Binding a mixed acidic and nonpolar site on a DUF1877 protein

A site that mixes nonpolar side chains with carboxylates and exposed backbone poses a problem: a binder must cover the greasy parts without leaving polar groups stripped of water and unpaired. The DUF1877 family protein from Actinokineospora presents such a surface. All structures and binding outcomes here are computed predictions, and none comes from an experiment.

The target sequence is: MELSYFRAPGDAAVLRGLADLATFPDFDGVDAKWVGVDAALDRLVALASGVAEHVIEERQVWPATAEPDGPVSAGDPWMTGPFVSEWDVRTRDALAGVSDEDLPSVAAAWMRGEELDGPADAGVWQRWVAALVGVARAARDSGESLYCSIA

The starting design, a 94-residue minibinder, is: YRKRLNGMALVWLRDLKNEAEGQPEKNKKLIEEIESLMQAVKYMTLDELGKGVKRVGKKTVAYMIENGIDTTKVIEFHKMWMAQVKFDIKAENN

Modelled complex:
Amino acid sequence: MELSYFRAPGDAAVLRGLADLATFPDFDGVDAKWVGVDAALDRLVALASGVAEHVIEERQVWPATAEPDGPVSAGDPWMTGPFVSEWDVRTRDALAGVSDEDLPSVAAAWMRGEELDGPADAGVWQRWVAALVGVARAARDSGESLYCSIA
Amino acid sequence: YRKRLNGMALVWLRDLKNEAEGQPEKNKKLIEEIESLMQAVKYMTLDELGKGVKRVGKKTVAYMIENGIDTTKVIEFHKMWMAQVKFDIKAENN
Repeated sequence: MELSYFRAPGDAAVLRGLADLATFPDFDGVDAKWVGVDAALDRLVALASGVAEHVIEERQVWPATAEPDGPVSAGDPWMTGPFVSEWDVRTRDALAGVSDEDLPSVAAAWMRGEELDGPADAGVWQRWVAALVGVARAARDSGESLYCSIA
Repeated sequence: YRKRLNGMALVWLRDLKNEAEGQPEKNKKLIEEIESLMQAVKYMTLDELGKGVKRVGKKTVAYMIENGIDTTKVIEFHKMWMAQVKFDIKAENN
């Protein structure tokens, strides 16, 4: 299992990537090594934008079918993964808006939160946050979206 | 947030099933347990799902060790998923 956050120009590019490979090796993104907690990501975006709370809004991209009600065949995408969603543009822009000057303080505040049990080295946290912010900046600057995949 | 957790559980259980299918006759009951759990994921409480994932994960890891199969990736993903479960249970209680 891999959990990734990446930028892409749109759903068509993402779906072509699914058809070619089980992973998305060509998309600019970050892996969620120790960051698997959804509330932790909401907290990061809240810190990035200076608000008390943020809820990342996701739009499902894959599976493209409605979630089944009742038994599901073993080959159904809802049983096999991957699962891919697009993040809302406000989330992208909140992350993209973090200045290089603010990155250390945002990362430090995030590290102190109860949402994560990550490495003790603050530099690891800062580099991961900087990488995600960089992906968000590139997405904003090129009119792309942020996506999350569980593969 | 439960959709993401369910998706992670399903992808994890898929990987466990694929490992157990290396010897389908030997692992018939384990494969049936994994498949049943996969069908039940969206209907379970978080506590029930956590216990179920742990049970089938432990049995699958034991099979892998017995057969000399590397367990590193399986154990690393289980740890990440359980961290999410533990956090969500704590948040619900507060």

The binder's first helix lies across target M1, L3, F83 and I150. Its second helix meets the target stretch from E67 to M79, and its fourth reaches target M1 and V37 to A39. Each round makes substitutions in the running best, initially the starting design, and is compared with it.

Round 1 makes R4->I in the first helix, where the arginine lies against target D38 and forms salt bridges with D38 and E58. Predicted binding is greatly reduced. The binder cannot be placed with confidence, so the cause is uncertain, but a short, branched side chain may surrender the polar contacts without supplying enough in exchange.

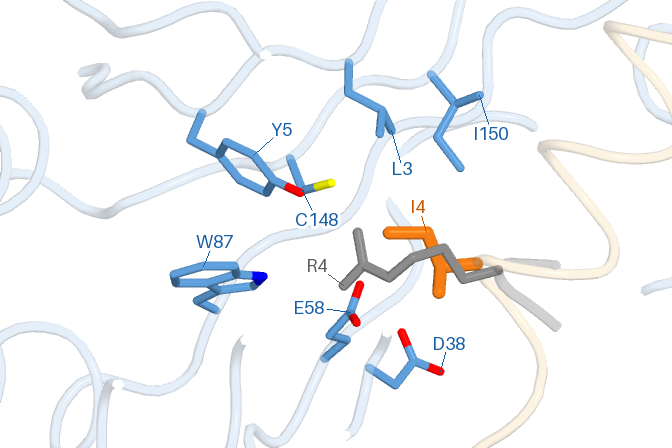
R4->I is shown near target D38, E58 and I150, with the old side chain gray, the new one orange and target residues blue. These views use one predicted model apiece and draw its polar contacts as dashes; the description keeps to bonds found in a majority of the models.

Round 2 tries R4->L, replacing the same bridges to target D38 and E58. This variant is predicted to bind far worse, again with no reliable pose. Moving the branch one carbon outward apparently does not make an aliphatic group a workable replacement.

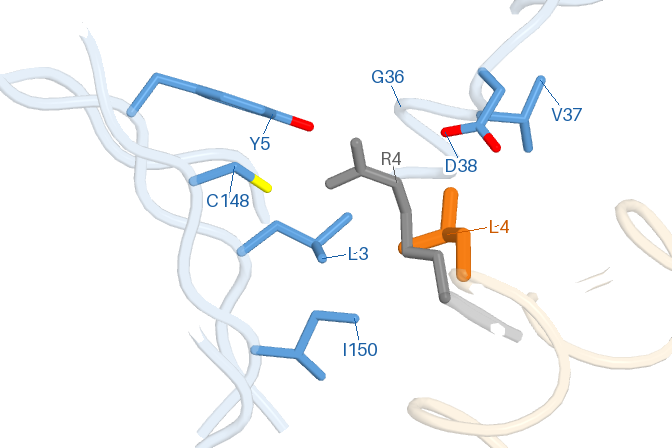
R4->L is shown with target L3, D38 and I150.

Round 3 combines L10->H in the first helix with K42->E in the second. The leucine rests on target F83, while the lysine touches target E67 and hydrogen bonds to the P68 backbone. The pair is inferior by the score, and its contacts are uncertain. A more polar neighbour for target F83 or a like charge beside E67 could be responsible.

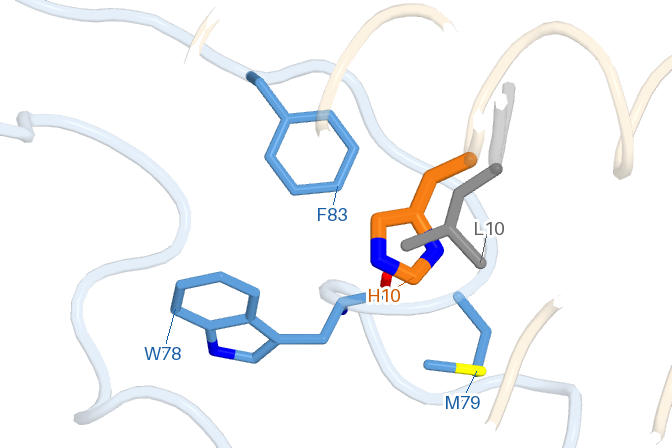
L10->H is shown beside target W78, M79 and F83.

Round 4 pairs R14->T in the first helix with Q84->I in the fourth. The arginine contacts target T80 and bonds to its backbone; the glutamine touches target V37 and bonds to the D38 backbone. Predicted affinity is much lower. No dependable pose emerges, and although both backbone bonds are plausibly lost, their costs cannot be separated here.

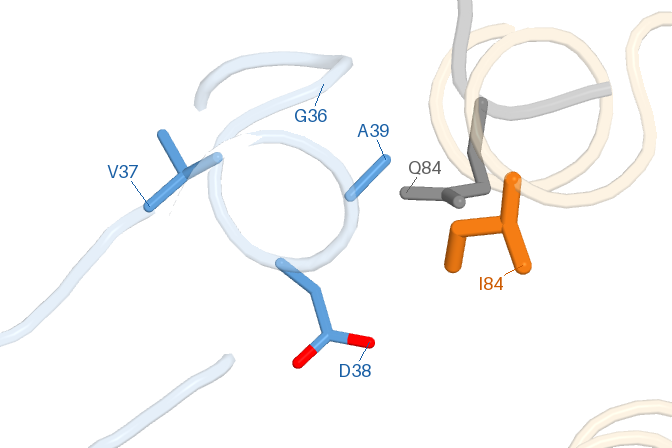
Q84->I is shown alongside target V37, D38 and A39.

Round 5 introduces Q39->M and K90->Y. The glutamine, in the second helix, lies on target V72 and bonds to its backbone, whereas the lysine, in the fourth, has no consistent partner. Predicted binding is reduced. Methionine cannot donate that hydrogen bond, but with the binder's placement unresolved, either substitution may be the cause.

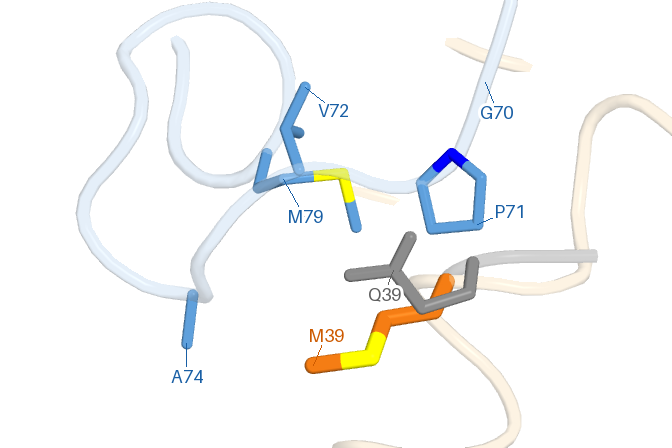
Q39->M is shown near target V72, A74 and M79.

Round 6 makes Q84->S alone, shortening the residue that meets target V37 and the D38 backbone. Predicted binding is essentially unchanged, and the starting design remains the running best. Serine still touches target V37 but lacks the hydrogen bond, which suggests that this bond contributes little.

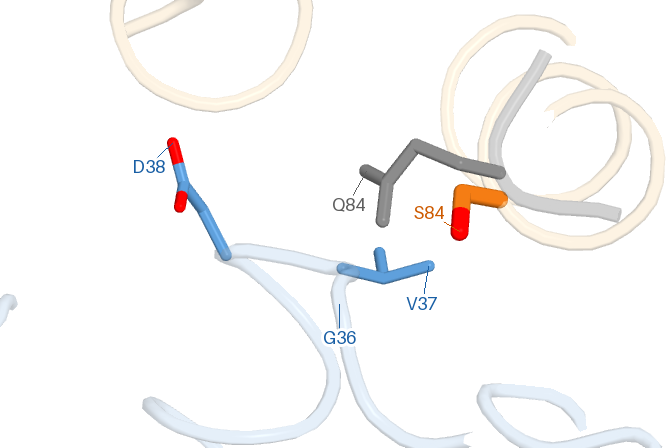
Q84->S is shown with target G36, V37 and D38.

Round 7 applies R14->L to the arginine that bonds to the backbone of target T80. The variant is far inferior by the score and has no trustworthy pose. Leucine has neither arginine's reach nor its donors, so loss of the backbone bond is a likely cause. Removing this arginine could also account for round 4.

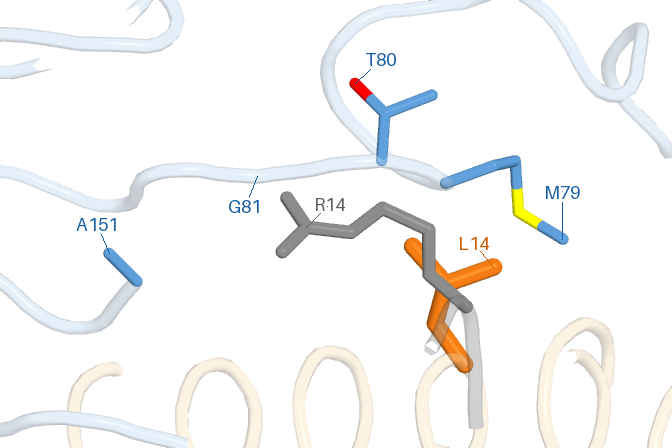
R14->L is shown near target M79, T80 and G81.

Round 8 makes F77->S in the fourth helix, where the ring rests against target M1. Predicted binding is improved, and this variant becomes the running best. Serine keeps contact with target M1 and adds a hydrogen bond to its backbone. Binder M80 also settles against that methionine, and binder K73 gains a salt bridge to target E2. The smaller side chain probably lets the helix fit more closely around the target's amino terminus.

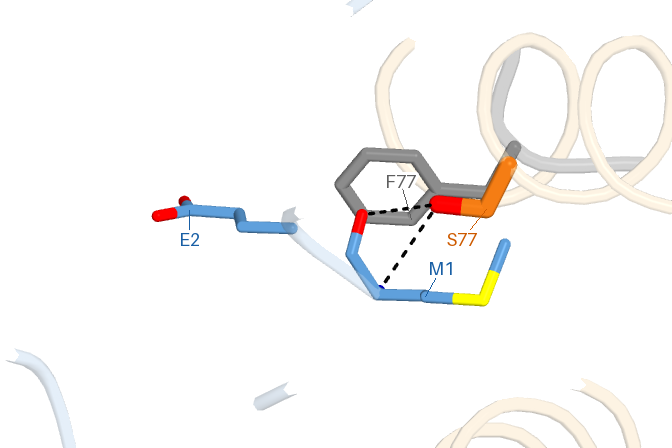
F77->S is shown beside target M1 and E2.

Round 9 combines Y1->S, at the binder's amino terminus, with G7->K in the first helix. In the running best, the tyrosine only grazes target D38, and the glycine scarcely reaches target F83 and I150. Predicted affinity is much higher, and both substitutions are carried forward. Serine bonds to target D38 through both backbone and side chain, while lysine lies on target F83 and bonds to Q60. Lysine's hydrocarbon stem and polar tip seem suited to this mixed surface, though the credit cannot be divided.

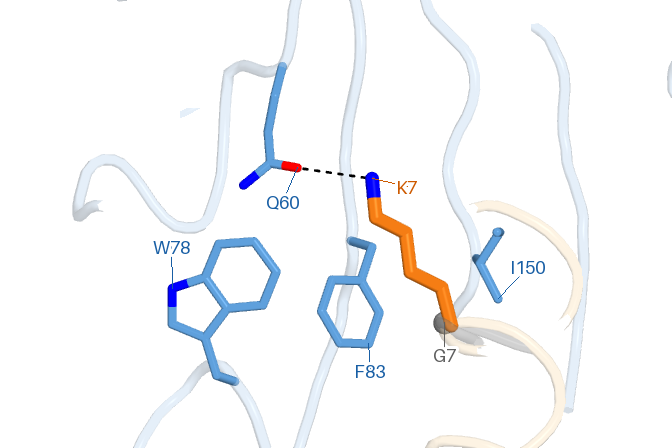
G7->K is shown among target Q60, W78, F83 and I150.

Round 10 makes R14->N and S77->Y, changing the residues that bond to the backbones of target T80 and M1, respectively. The design is predicted to bind far worse. Both replacements touch the same partners but lose the hydrogen bonds. Binder K73 also parts from target E2, and binder Y43 loses its bond to target G70. These losses together probably outweigh the salt bridges that binder R4 regains with target D38 and E58.

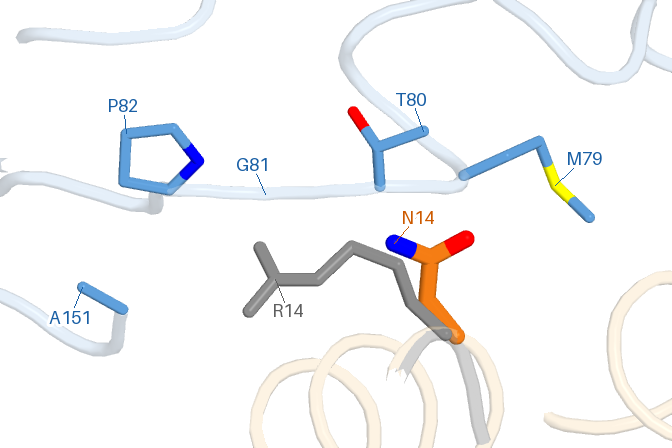
R14->N is shown with target T80, G81 and A151.

Round 11 places V11->K in the first helix, where valine nestles among target M1, F83, I150 and A151. Predicted affinity is lower. Lysine bonds to the backbone of target A151 but no longer contacts F83. One hydrogen bond is probably poor compensation for bringing a charge into this nonpolar cluster.

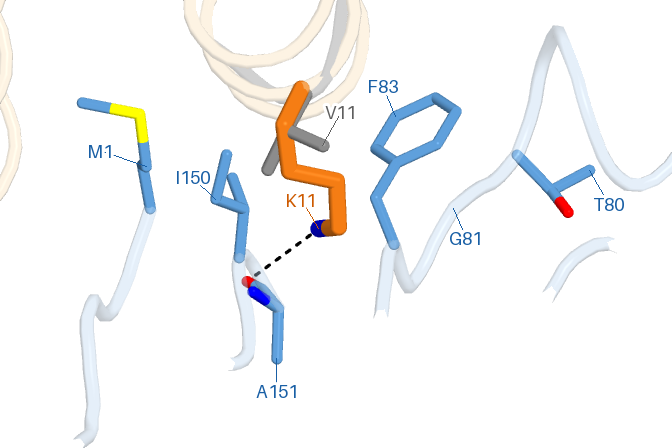
V11->K is shown among target M1, F83, I150 and A151.

Round 12 joins S1->R with R4->W. The serine bonds to target D38; the arginine, in the running best, lies against target D38 and bonds to Y5 and the G36 backbone. Predicted binding is sharply reduced. Yet the new arginine forms salt bridges with target D38 and D42, and tryptophan keeps the G36 bond while covering target L3, D38, E58, C148 and I150. The contacts do not explain so large a loss, though burying carboxylates under a bulky ring or giving up serine's bonds may contribute.

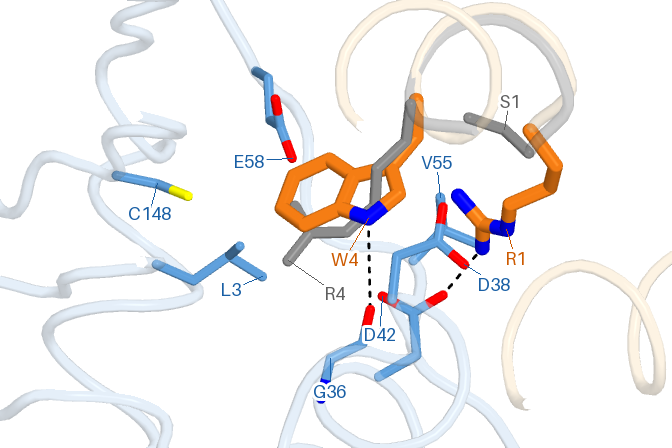
R4->W and S1->R are shown near target L3, D38, D42 and E58.

Round 13 tests Q39->F at the glutamine bonded to the backbone of target V72. The score is about level, and the substitution is not kept. The ring moves onto target S73, A74 and M79, and binder W12 gains contact with target M1, while binder Y43 loses its bonds to target D69 and G70. Added packing appears to balance lost hydrogen bonding.

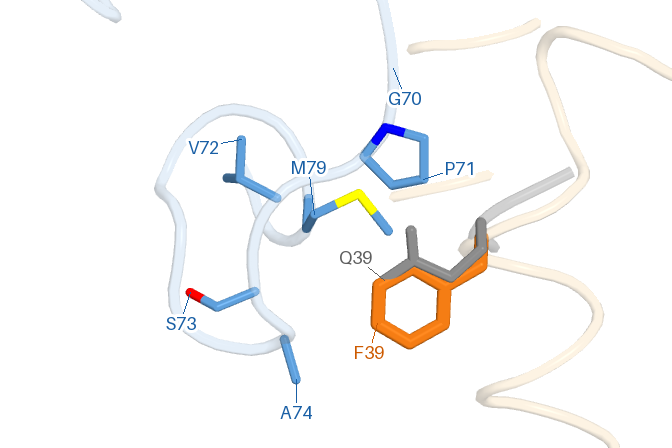
Q39->F is shown with target V72, S73, A74 and M79.

Round 14 makes K73->E and F87->S in the fourth helix. The lysine pairs with target E2, and the phenylalanine rests on target V37 and A39. Predicted binding is about the same, so the running best stands. Glutamate puts a like charge near target E2, serine only brushes the ring's former partners, and binder K90 loses a salt bridge to target E115. Either these contacts matter little or the two substitutions offset each other.

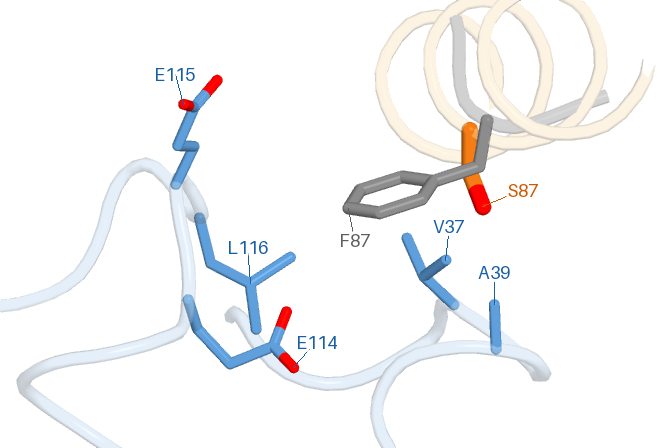
F87->S is shown near target V37, A39 and E115.

Round 15 couples W12->F, at a first-helix residue in marginal contact with target M1, with F87->S, again removing the ring from target V37 and A39. The pair is predicted to bind better and enters the running best. Both new side chains make only glancing contact with those same partners, so the interface offers no clear explanation, and neither substitution is tested alone.

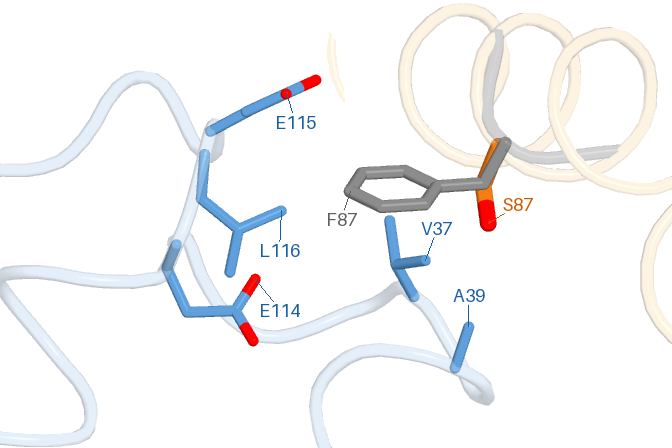
F87->S is shown with target V37, A39, E114 and E115.

Round 16 combines R4->F with N18->D. The arginine engages target Y5, G36 and D38, while the asparagine, farther along the first helix, has no regular partner. Predicted affinity is roughly unchanged, and neither is retained. Phenylalanine lies against target L3, D38 and I150, aspartate finds no lasting contact, and binder L10 slips off target M79. A positive charge at position 4 is evidently dispensable here. A flat ring may fill the space better than isoleucine or leucine, or the substitutions adopted since those rounds may make the position more forgiving.

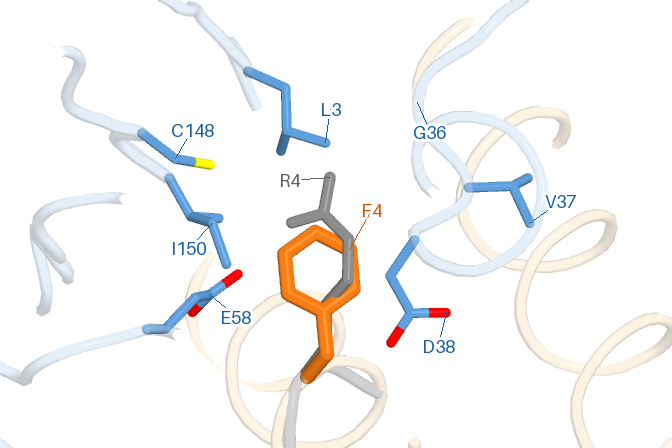
R4->F is shown among target L3, D38, E58 and I150.

Round 17 makes S77->D at the serine bonded to the backbone of target M1. The variant is comparable by the score, and serine stays. Aspartate preserves both the bond and the contact, although binder M80 draws away from target M1. Small size and hydrogen bonding seem to count for more here than exact identity.

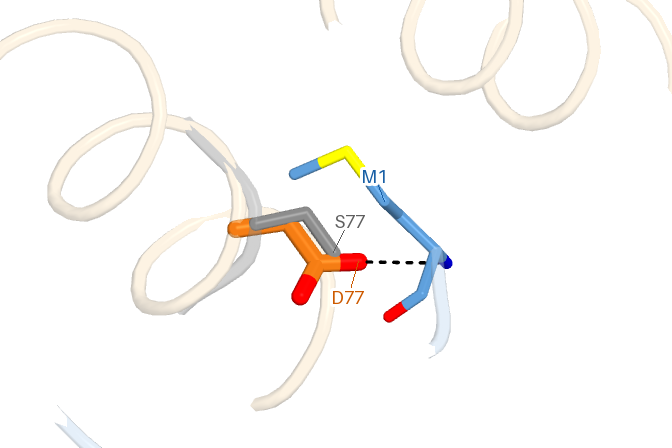
S77->D is shown beside target M1.

Round 18 tries K42->Y, where lysine forms a salt bridge with target E67 and bonds to the P68 backbone. Predicted binding is effectively unchanged, so lysine remains. Tyrosine spreads over target E67, P68, V72 and W78 and bonds to the W78 backbone. Binder N6 and K7 gain contacts, but binder Q39 leaves target V72 and binder Y43 loses its bond to target D69. The exchange appears to be an even one.

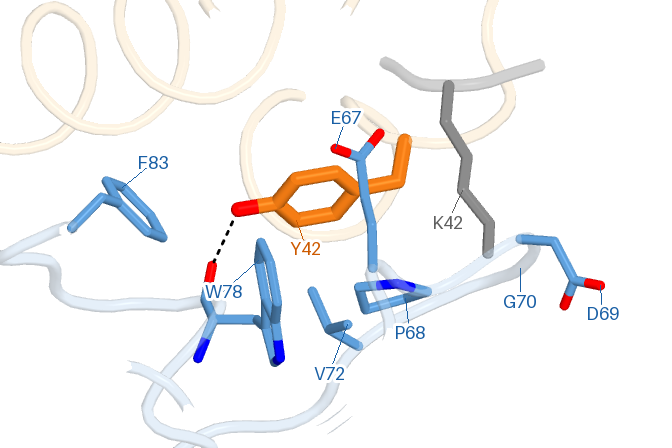
K42->Y is shown with target E67, P68, V72 and W78.

The best design overall is that of round 15, carrying Y1->S, G7->K, W12->F, F77->S and F87->S. It is predicted to bind far better than the starting design, and its interface is modelled with confidence.

Its sequence is: SRKRLNKMALVFLRDLKNEAEGQPEKNKKLIEEIESLMQAVKYMTLDELGKGVKRVGKKTVAYMIENGIDTTKVIESHKMWMAQVKSDIKAENN

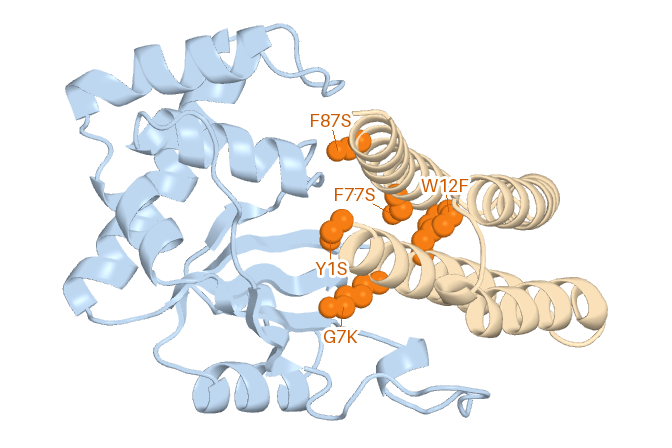
The whole final complex is shown with the target pale blue, the binder pale orange and the side chains that differ from the start as orange spheres.

The predictions favor a first helix with a nonpolar centre and hydrogen bond donors on either side. Binder M8, L10 and V11 cover the patch formed by target M1, L3, F83 and I150, and binder R14 reaches the backbone of target T80. Serine at binder position 1 and lysine at 7, favored as a pair, engage target D38 and Q60. Binder position 4 suits arginine, with phenylalanine tolerated in the improved design, and position 77 calls for a small polar residue that can bond to the backbone of target M1. The smaller residues at binder positions 12 and 87 are favored together, while 39 and 42 accept aromatic rings and 84 accepts serine.

On the binder, the predictions argue against replacing R14, putting lysine at position 11, or using a branched aliphatic residue at position 4, at least in the starting design. They also disfavor an aromatic ring at position 77. Arginine at 1 with tryptophan at 4, histidine at 10 with glutamate at 42, and methionine at 39 with tyrosine at 90 are disfavored as pairs.